The starting design is an 86-residue helical minibinder that lays its first helix across an NlpC/P60 domain-containing protein from Hyphomicrobiales. Every structure and outcome here comes from computation rather than from measurement.

Target: MPEIVMPVSLPALTGNPKADAAALCDSLMLRRLRWRLGACGPDAFDCWSSMVLLQKHLFGRDVAMVRIAEGVPRAALAEAFATFEPAILQWRSRERGEEPRHGDGVLMSHKDAPHHCGVWLDLDRGVVAHMAEHGGFSVDDRQALRLTGYTHLRFFEWRAVADV

Starting design: NDDDDSEAGKRFRKRLKEQRKEQFIALFEKYEKLDEEEGAEVLVNLILWIISNPDVDEETKKKAADPNKSDEEKAKIAEDYYKKIQ

Modelled complex:
């Protein structure tokens, strides 16, 4: 089971959730993190492993890692999201129309199937922090995501494992 | 009291503002290269970006949101904003 390797010198948590999220996002946007399918850090991530990084640092969550071999097509990543049972157990899909909350997982798609993921943060009226294939670590509101083709968002609430 | 006043929060907001500006610039430059049919959809996205972006002045938003504006008038609004943020 691969473990994420945290980047060095991440901003320390202050206990102010929004300030801590802002500090982390600012730090990660400055770095030259590379997108690479299956990468687990410290200087390259894919969308899932970057989400694991954010959840661990900001929220102390141990999100299950999806292992994807290098060179696997992007369509296989979307399929892995749809069928990855440990992630399904850790997250509750919010109902359609339910508002997202700070720290929610986000699955994003152009049409029907999710093929990208990120973390919803209550910053600047709501944004998704994510590792983009061509833009690197990015922080985008819904409109910016729409402009890049991510018109369908699904939100997921973190489950406490003990409450299953 | 929407915004974090810490130095980290200020740096983040400045960085996010620059990222949004770059996104608009790239989208407008794409629009300029497209034919009328393909450009029409991109123009809708340019106008939606203007209307929804908190960093855009209210006068520009009001003009962009006017349902009586033609596509030619909307293209002018987007072009004027593009020139403004260069």
């Amino acid at each position: 089971m691969p473990e994420i390797v945290m980047p060095v010198s991440l901003p320390a948590l202050t206990g102010n959730p929004k300030a801590d999220a802002a500090a982390l996002c600012d730090s990660l946007m400055l770095r030259r993190l590379r997108w690479r399918l299956g990468a687990c850090g410290p200087d390259a991530f894919d969308c899932w492993s970057s989400m694991v990084l954010l959840q661990k640092h900001l929220f102390g969550r141990d999100v299950a890692m999806v292992r994807i071999a290098e060179g696997v097509p992007r369509a296989a990543l979307a399929e892995a999201f749809a069928t990855f049972e440990p992630a399904i157990l850790q997250w509750r899909s919010r109902e359609r129309g339910e508002e997202p909350r700070h720290g929610d997982g986000v699955l994003m798609s152009h049409k029907d199937a999710p093929h990208h993921c990120g973390v919803w943060l209550d910053l600047d009226r709501g944004v998704v922090a994510h590792m983009a294939e061509h833009g690197g670590f990015s922080v985008d509101d819904r409109q910016a995501l729409r402009l890049t083709g991510y018109t369908h968002l699904r939100f997921f609430e973190w489950r406490a494992v003990a409450d299953v | 009291n929407d915004d974090d006043d810490s130095e980290a929060g200020k740096r983040f907001r400045k960085r996010l503002k620059e990222q949004r500006k770059e996104q608009f610039i790239a989208l407008f430059e794409k629009y300029e290269k497209l034919d009328e049919e393909e450009g029409a959809e991109v123009l809708v996205n340019l106008i939606l970006w203007i209307i929804s972006n908190p960093d855009v002045d209210e006068e520009t938003k009001k003009k962009a949101a006017d349902p009586n504006k033609s596509d030619e008038e909307k293209a002018k609004i987007a072009e004027d904003y593009y020139k403004k943020i260069q």

Along that helix, the binder's Phe12 sits in a hydrophobic patch formed by the target's Ala22, Cys25, Met29, Leu123 and Val139, with binder Ala8 and Leu16 packing on either side. Binder Arg11 and Arg15 form salt bridges with target Asp26, while binder Arg20 pairs with target Asp124 and Asp141. The binder's Gln19 hydrogen-bonds to the target's backbone at Val139, and its Gln23 to target Asp140. Each design mutates the baseline, meaning the best binder so far.

The first design changes lysine 33 to serine, which is predicted to be neutral. This position lies on the first helix beyond the interface, and neither side chain keeps contact with the target. The starting design remains the baseline.

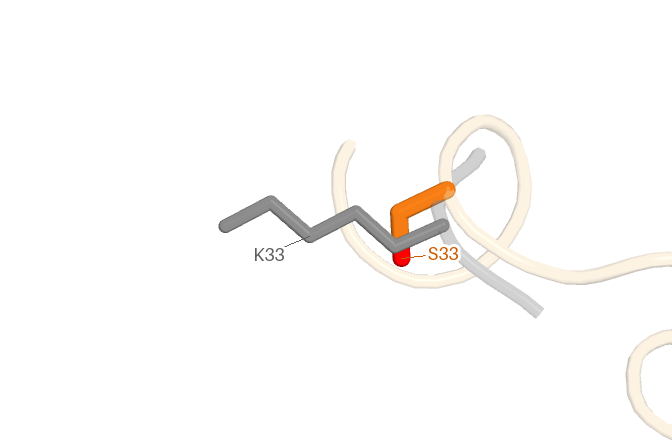
Lysine 33 to serine, with no target residue close enough to draw; close-ups show the old side chain in gray, the new in orange and target residues in blue. The close-ups each come from a single predicted structure, whose polar contacts are dashed; the text follows the consensus of the predictions, so the two can differ.

With phenylalanine 12 to lysine, predicted affinity falls sharply. The aromatic ring sits among nonpolar target side chains, whereas the lysine variant cannot be placed reliably. Burying a charge in that patch is probably costly, as is giving up the ring's packing. Phe12 stays.

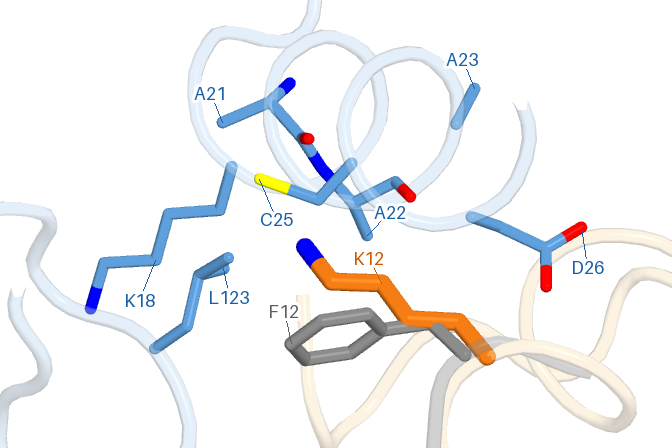
Phenylalanine 12 to lysine, laid onto the earlier pose, near target Ala22, Cys25, Asp26 and Leu123.

Changing arginine 20 to lysine leaves predicted affinity about the same. Lysine makes the same salt bridges with target Asp124 and Asp141, suggesting that either positive side chain suits this acidic spot. The baseline keeps its arginine.

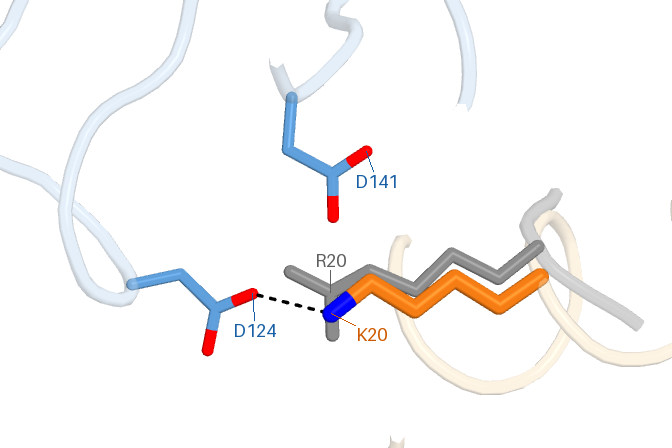
Arginine 20 to lysine, with target Asp124 and Asp141.

Arginine 11 to tyrosine is strongly disfavored by the calculation. Arginine pairs with target Asp26, and with tyrosine no convincing binding arrangement emerges. The lost charge, the rigid ring or both could be responsible, and the mutation is dropped.

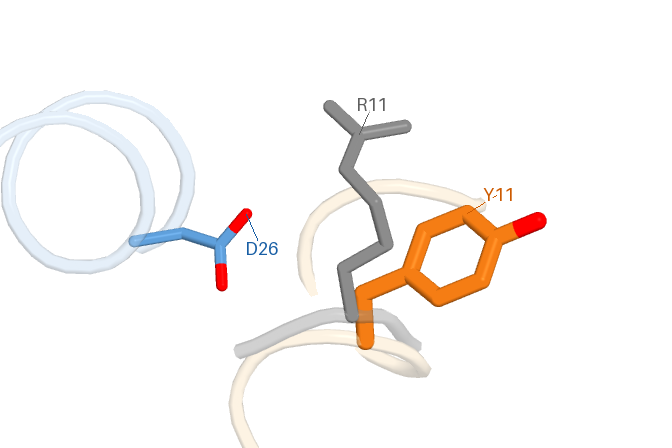
Arginine 11 to tyrosine, with target Asp26.

At the same position, arginine 11 to lysine is predicted to be neutral. The salt bridge gives way to only a glancing contact with target Asp26, so that exact pairing seems dispensable. Taken with the tyrosine result, this suggests that a flexible, positive side chain near the aspartate is enough. Arg11 remains in place.

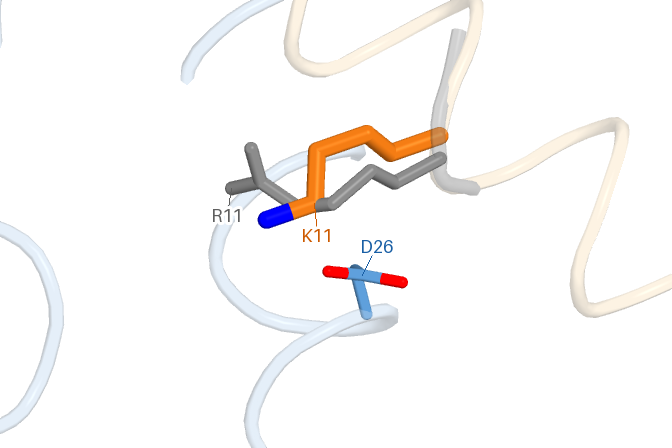
Arginine 11 to lysine, beside target Asp26.

The design carrying arginine 15 to glutamine is expected to be a much weaker binder. Arginine both pairs with target Asp26 and lies against target Met29 and Leu30. Glutamine is shorter and uncharged, so it plausibly does neither job well. The variant has no dependable pose and is set aside.

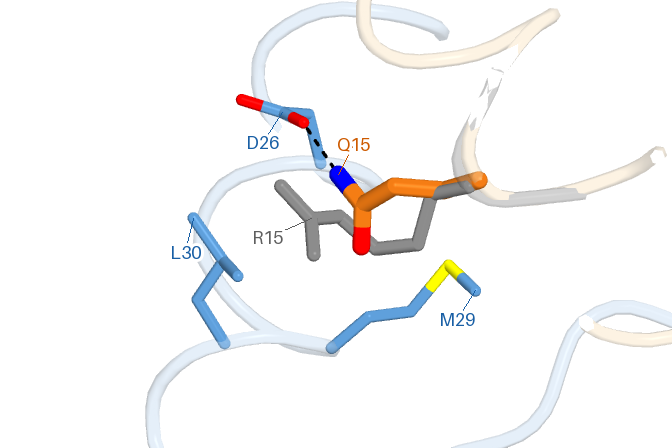
Arginine 15 to glutamine, with target Asp26, Met29 and Leu30.

On the second helix, leucine 48 to threonine makes little difference to predicted affinity. Leucine just grazes target Gln143, while threonine rests against target Leu147. A smaller side chain appears to be tolerated at this edge of the interface, but the baseline keeps leucine.

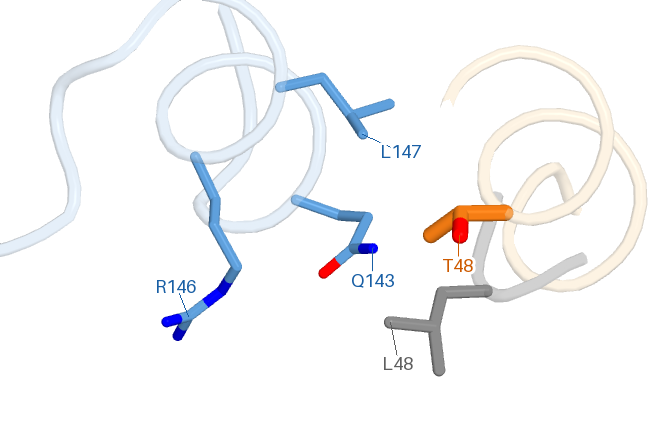
Leucine 48 to threonine, with target Gln143, Arg146 and Leu147.

Phenylalanine 12 to tryptophan is predicted to be highly deleterious. In place of phenylalanine's fit against the target's hydrophobic patch, there is no well-defined complex. Aromatic character alone is evidently insufficient, and the larger ring may not fit. Together with the lysine result, this points to a site selective for both size and chemistry, and Phe12 is retained.

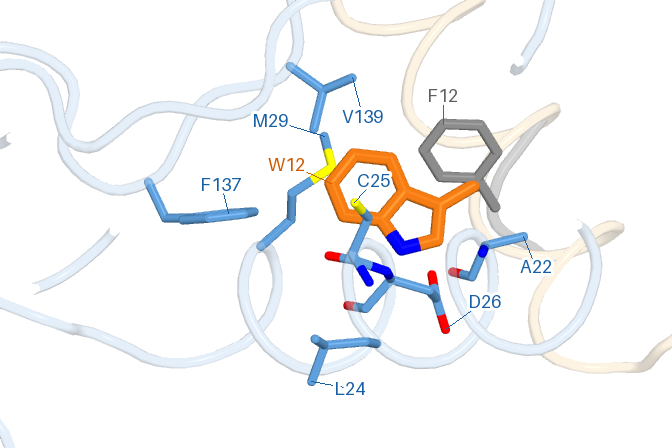
Phenylalanine 12 to tryptophan, laid onto the earlier pose, near target Ala22, Cys25, Met29, Phe137 and Val139.

With glutamine 23 to arginine, predicted affinity rises. On the first helix, glutamine's hydrogen bond to target Asp140 becomes a salt bridge, and arginine also hydrogen-bonds to target Ser138. Its long reach and charged, donor-rich tip likely suit this pairing of a carboxylate and a serine. This design becomes the baseline.

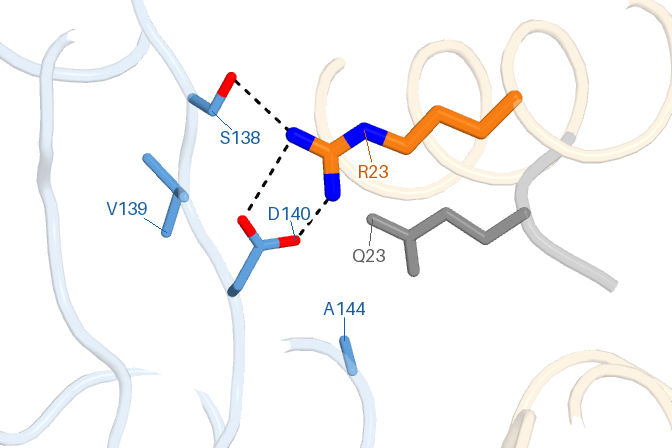
Glutamine 23 to arginine, with target Ser138, Val139, Asp140 and Ala144.

Valine 56 to alanine, in a binder loop, is predicted to be neutral. Neither residue has a lasting contact with the target. Elsewhere, target Met29 packs against binder Gln19 instead of Phe12, an exchange with no evident net effect. The baseline is unchanged.

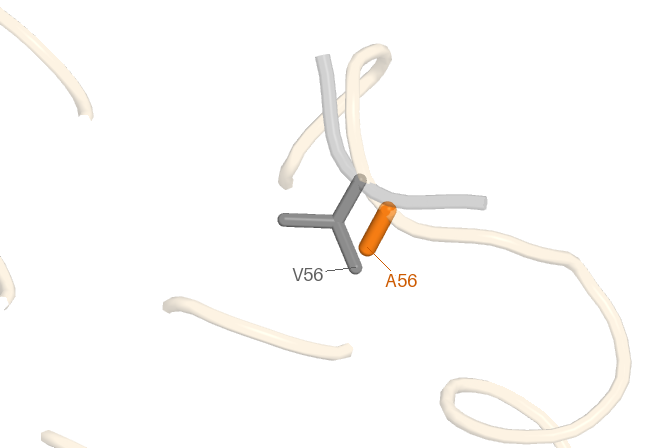
Valine 56 to alanine, with no target residue near enough to show.

Predicted affinity holds steady with glutamate 32 to lysine. The mutation reverses a charge on the first helix, but neither side chain engages the target. Extra positive charge seems to offer little without a partner nearby, and it is not carried forward.

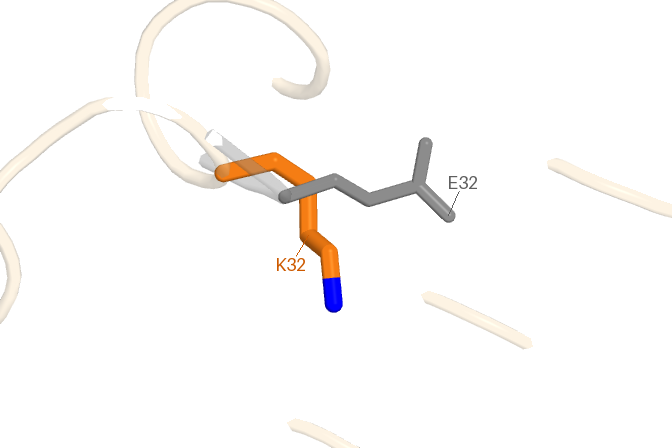
Glutamate 32 to lysine, with no target residue in drawing range.

Tryptophan 49 to arginine is strongly favored by the calculation. Both side chains pack against target Leu147 from the second helix, so that contact does not explain the gain. Nearby, binder Asn45 gains a hydrogen bond to the backbone of Leu147, and target Met29 trades binder Phe12 for Gln19. Replacing a bulky ring with a flexible chain may let the second helix settle more comfortably. Arg49 joins Arg23 in the baseline.

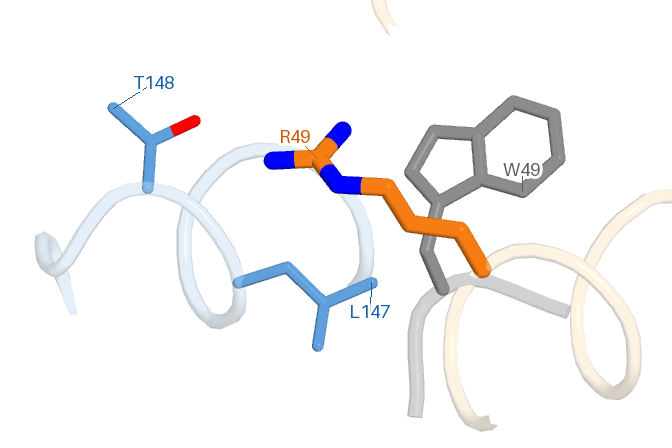
Tryptophan 49 to arginine, with target Leu147 and Thr148.

On the third helix, lysine 63 to alanine is neither favored nor disfavored. Position 63 makes no persistent target contact with either residue. Binder Arg20 loses its salt bridge to target Asp124 at no apparent cost, hinting that this pairing is not critical. Lys63 stays.

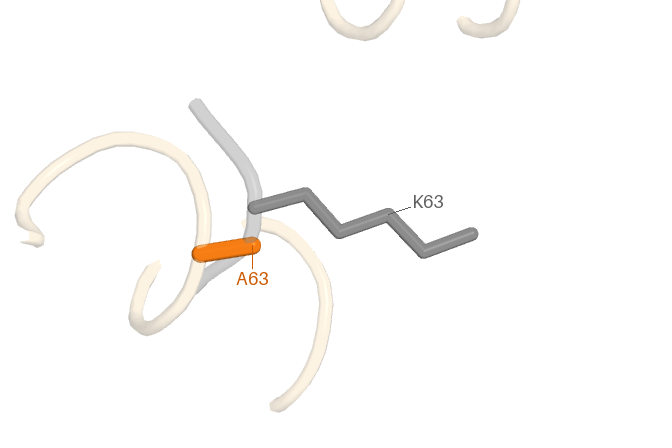
Lysine 63 to alanine, with no target residue close enough to appear.

After changing leucine 48 to phenylalanine, predicted affinity is much lower. In the current baseline leucine packs against target Leu147, and so does phenylalanine, leaving the drop unexplained by contacts alone. The ring may crowd the interface or the binder's own fold. That would fit the tolerance for threonine, although threonine was tried on an earlier baseline. Leu48 is kept.

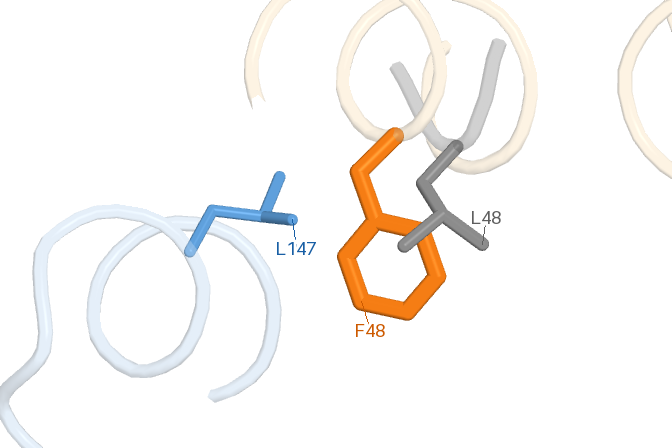
Leucine 48 to phenylalanine, with target Leu147.

Arginine 15 to methionine is predicted to be severely deleterious. Methionine could in principle imitate arginine's packing against target Met29 and Leu30, but it cannot form the salt bridge with Asp26, and the binder's placement becomes uncertain. Since polar and nonpolar uncharged replacements both fare badly, the charge is probably central. The arginine stays.

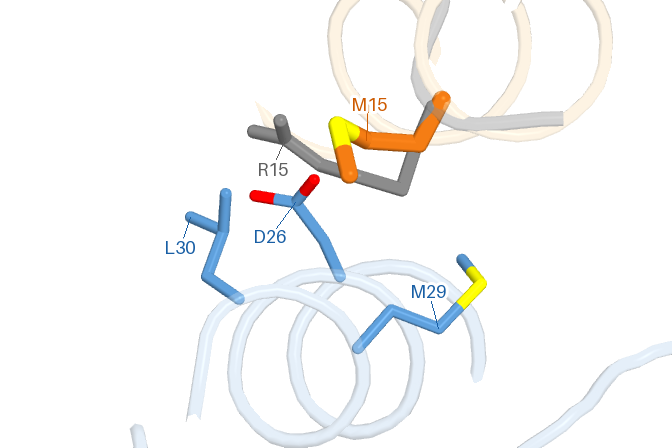
Arginine 15 to methionine, with target Asp26, Met29 and Leu30.

Lysine 33 to serine, now in the presence of Arg23 and Arg49, leaves predicted affinity essentially unchanged. As before, neither residue holds a contact with the target, and the mutation is not adopted.

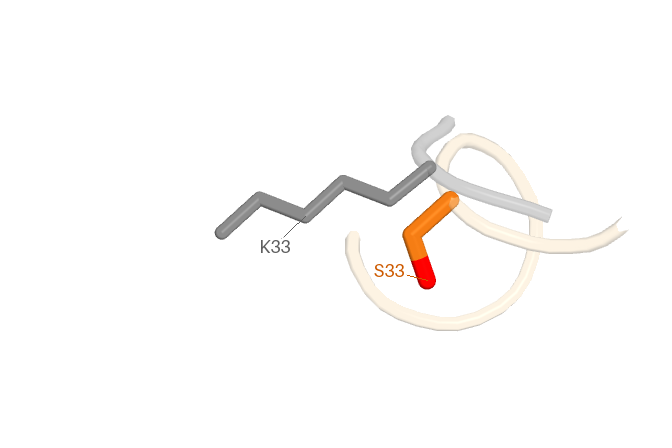
Lysine 33 to serine, with no target residue near enough to draw.

With valine 56 to alanine on this same baseline, the design is expected to be a stronger binder. Neither side chain engages the target, so the contacts offer no explanation. The mutation was neutral before Arg49 arrived, which may mean that a smaller loop residue helps indirectly, in a way that depends on the neighboring helix. Ala56 is kept.

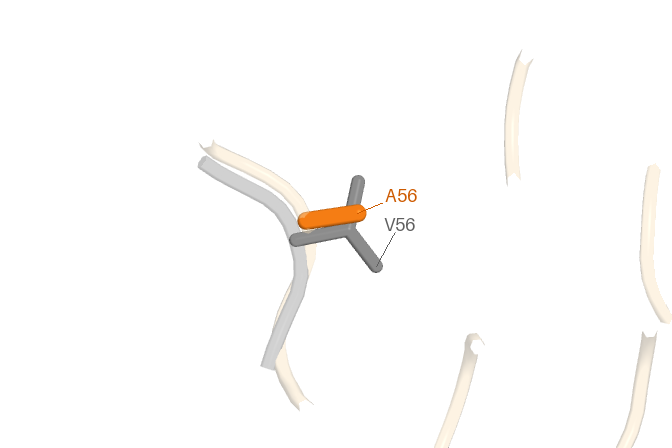
Valine 56 to alanine, with no target residue within drawing distance.

The best design therefore combines glutamine 23 to arginine, tryptophan 49 to arginine and valine 56 to alanine. Its predicted affinity is much higher than that of the starting design, and its interface is modelled with confidence.

Final design: NDDDDSEAGKRFRKRLKEQRKERFIALFEKYEKLDEEEGAEVLVNLILRIISNPDADEETKKKAADPNKSDEEKAKIAEDYYKKIQ

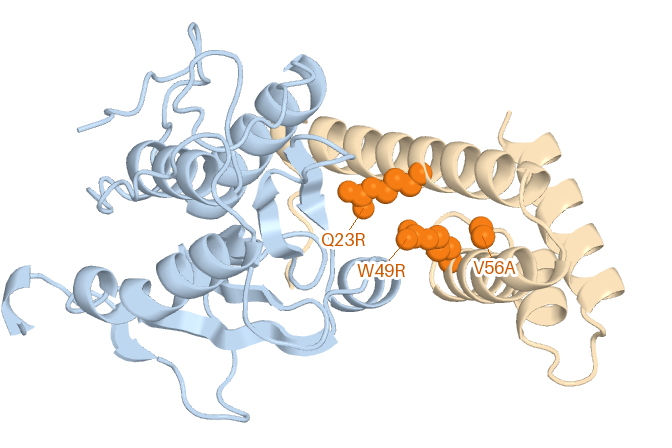
The whole final complex, with the target in pale blue, the binder in pale orange and the side chains that differ from the start as orange spheres.

Against this target, the predictions favor a first helix with a hydrophobic center flanked by positive charges. Binder position 12 prefers phenylalanine for the patch around target Cys25, Leu123 and Val139. Position 15 prefers arginine, which reaches target Asp26 while packing along Met29 and Leu30. Binder positions 11 and 20 accept arginine or lysine, and arginine at 23 is favored over glutamine beside target Ser138 and Asp140. The binder's Ala8, Leu16 and Gln19 also line the interface, though no mutation tests them.

On the second helix, the favored arrangement gathers binder Asn45, Leu48 and Arg49 around target Leu147, and in that setting alanine is preferred to valine at loop position 56. The predictions argue against lysine or tryptophan at 12, uncharged replacements at 15, and aromatic rings at 11, 48 and 49. They show little to gain from the changes tried at 32, 33 and 63, which lie off the interface.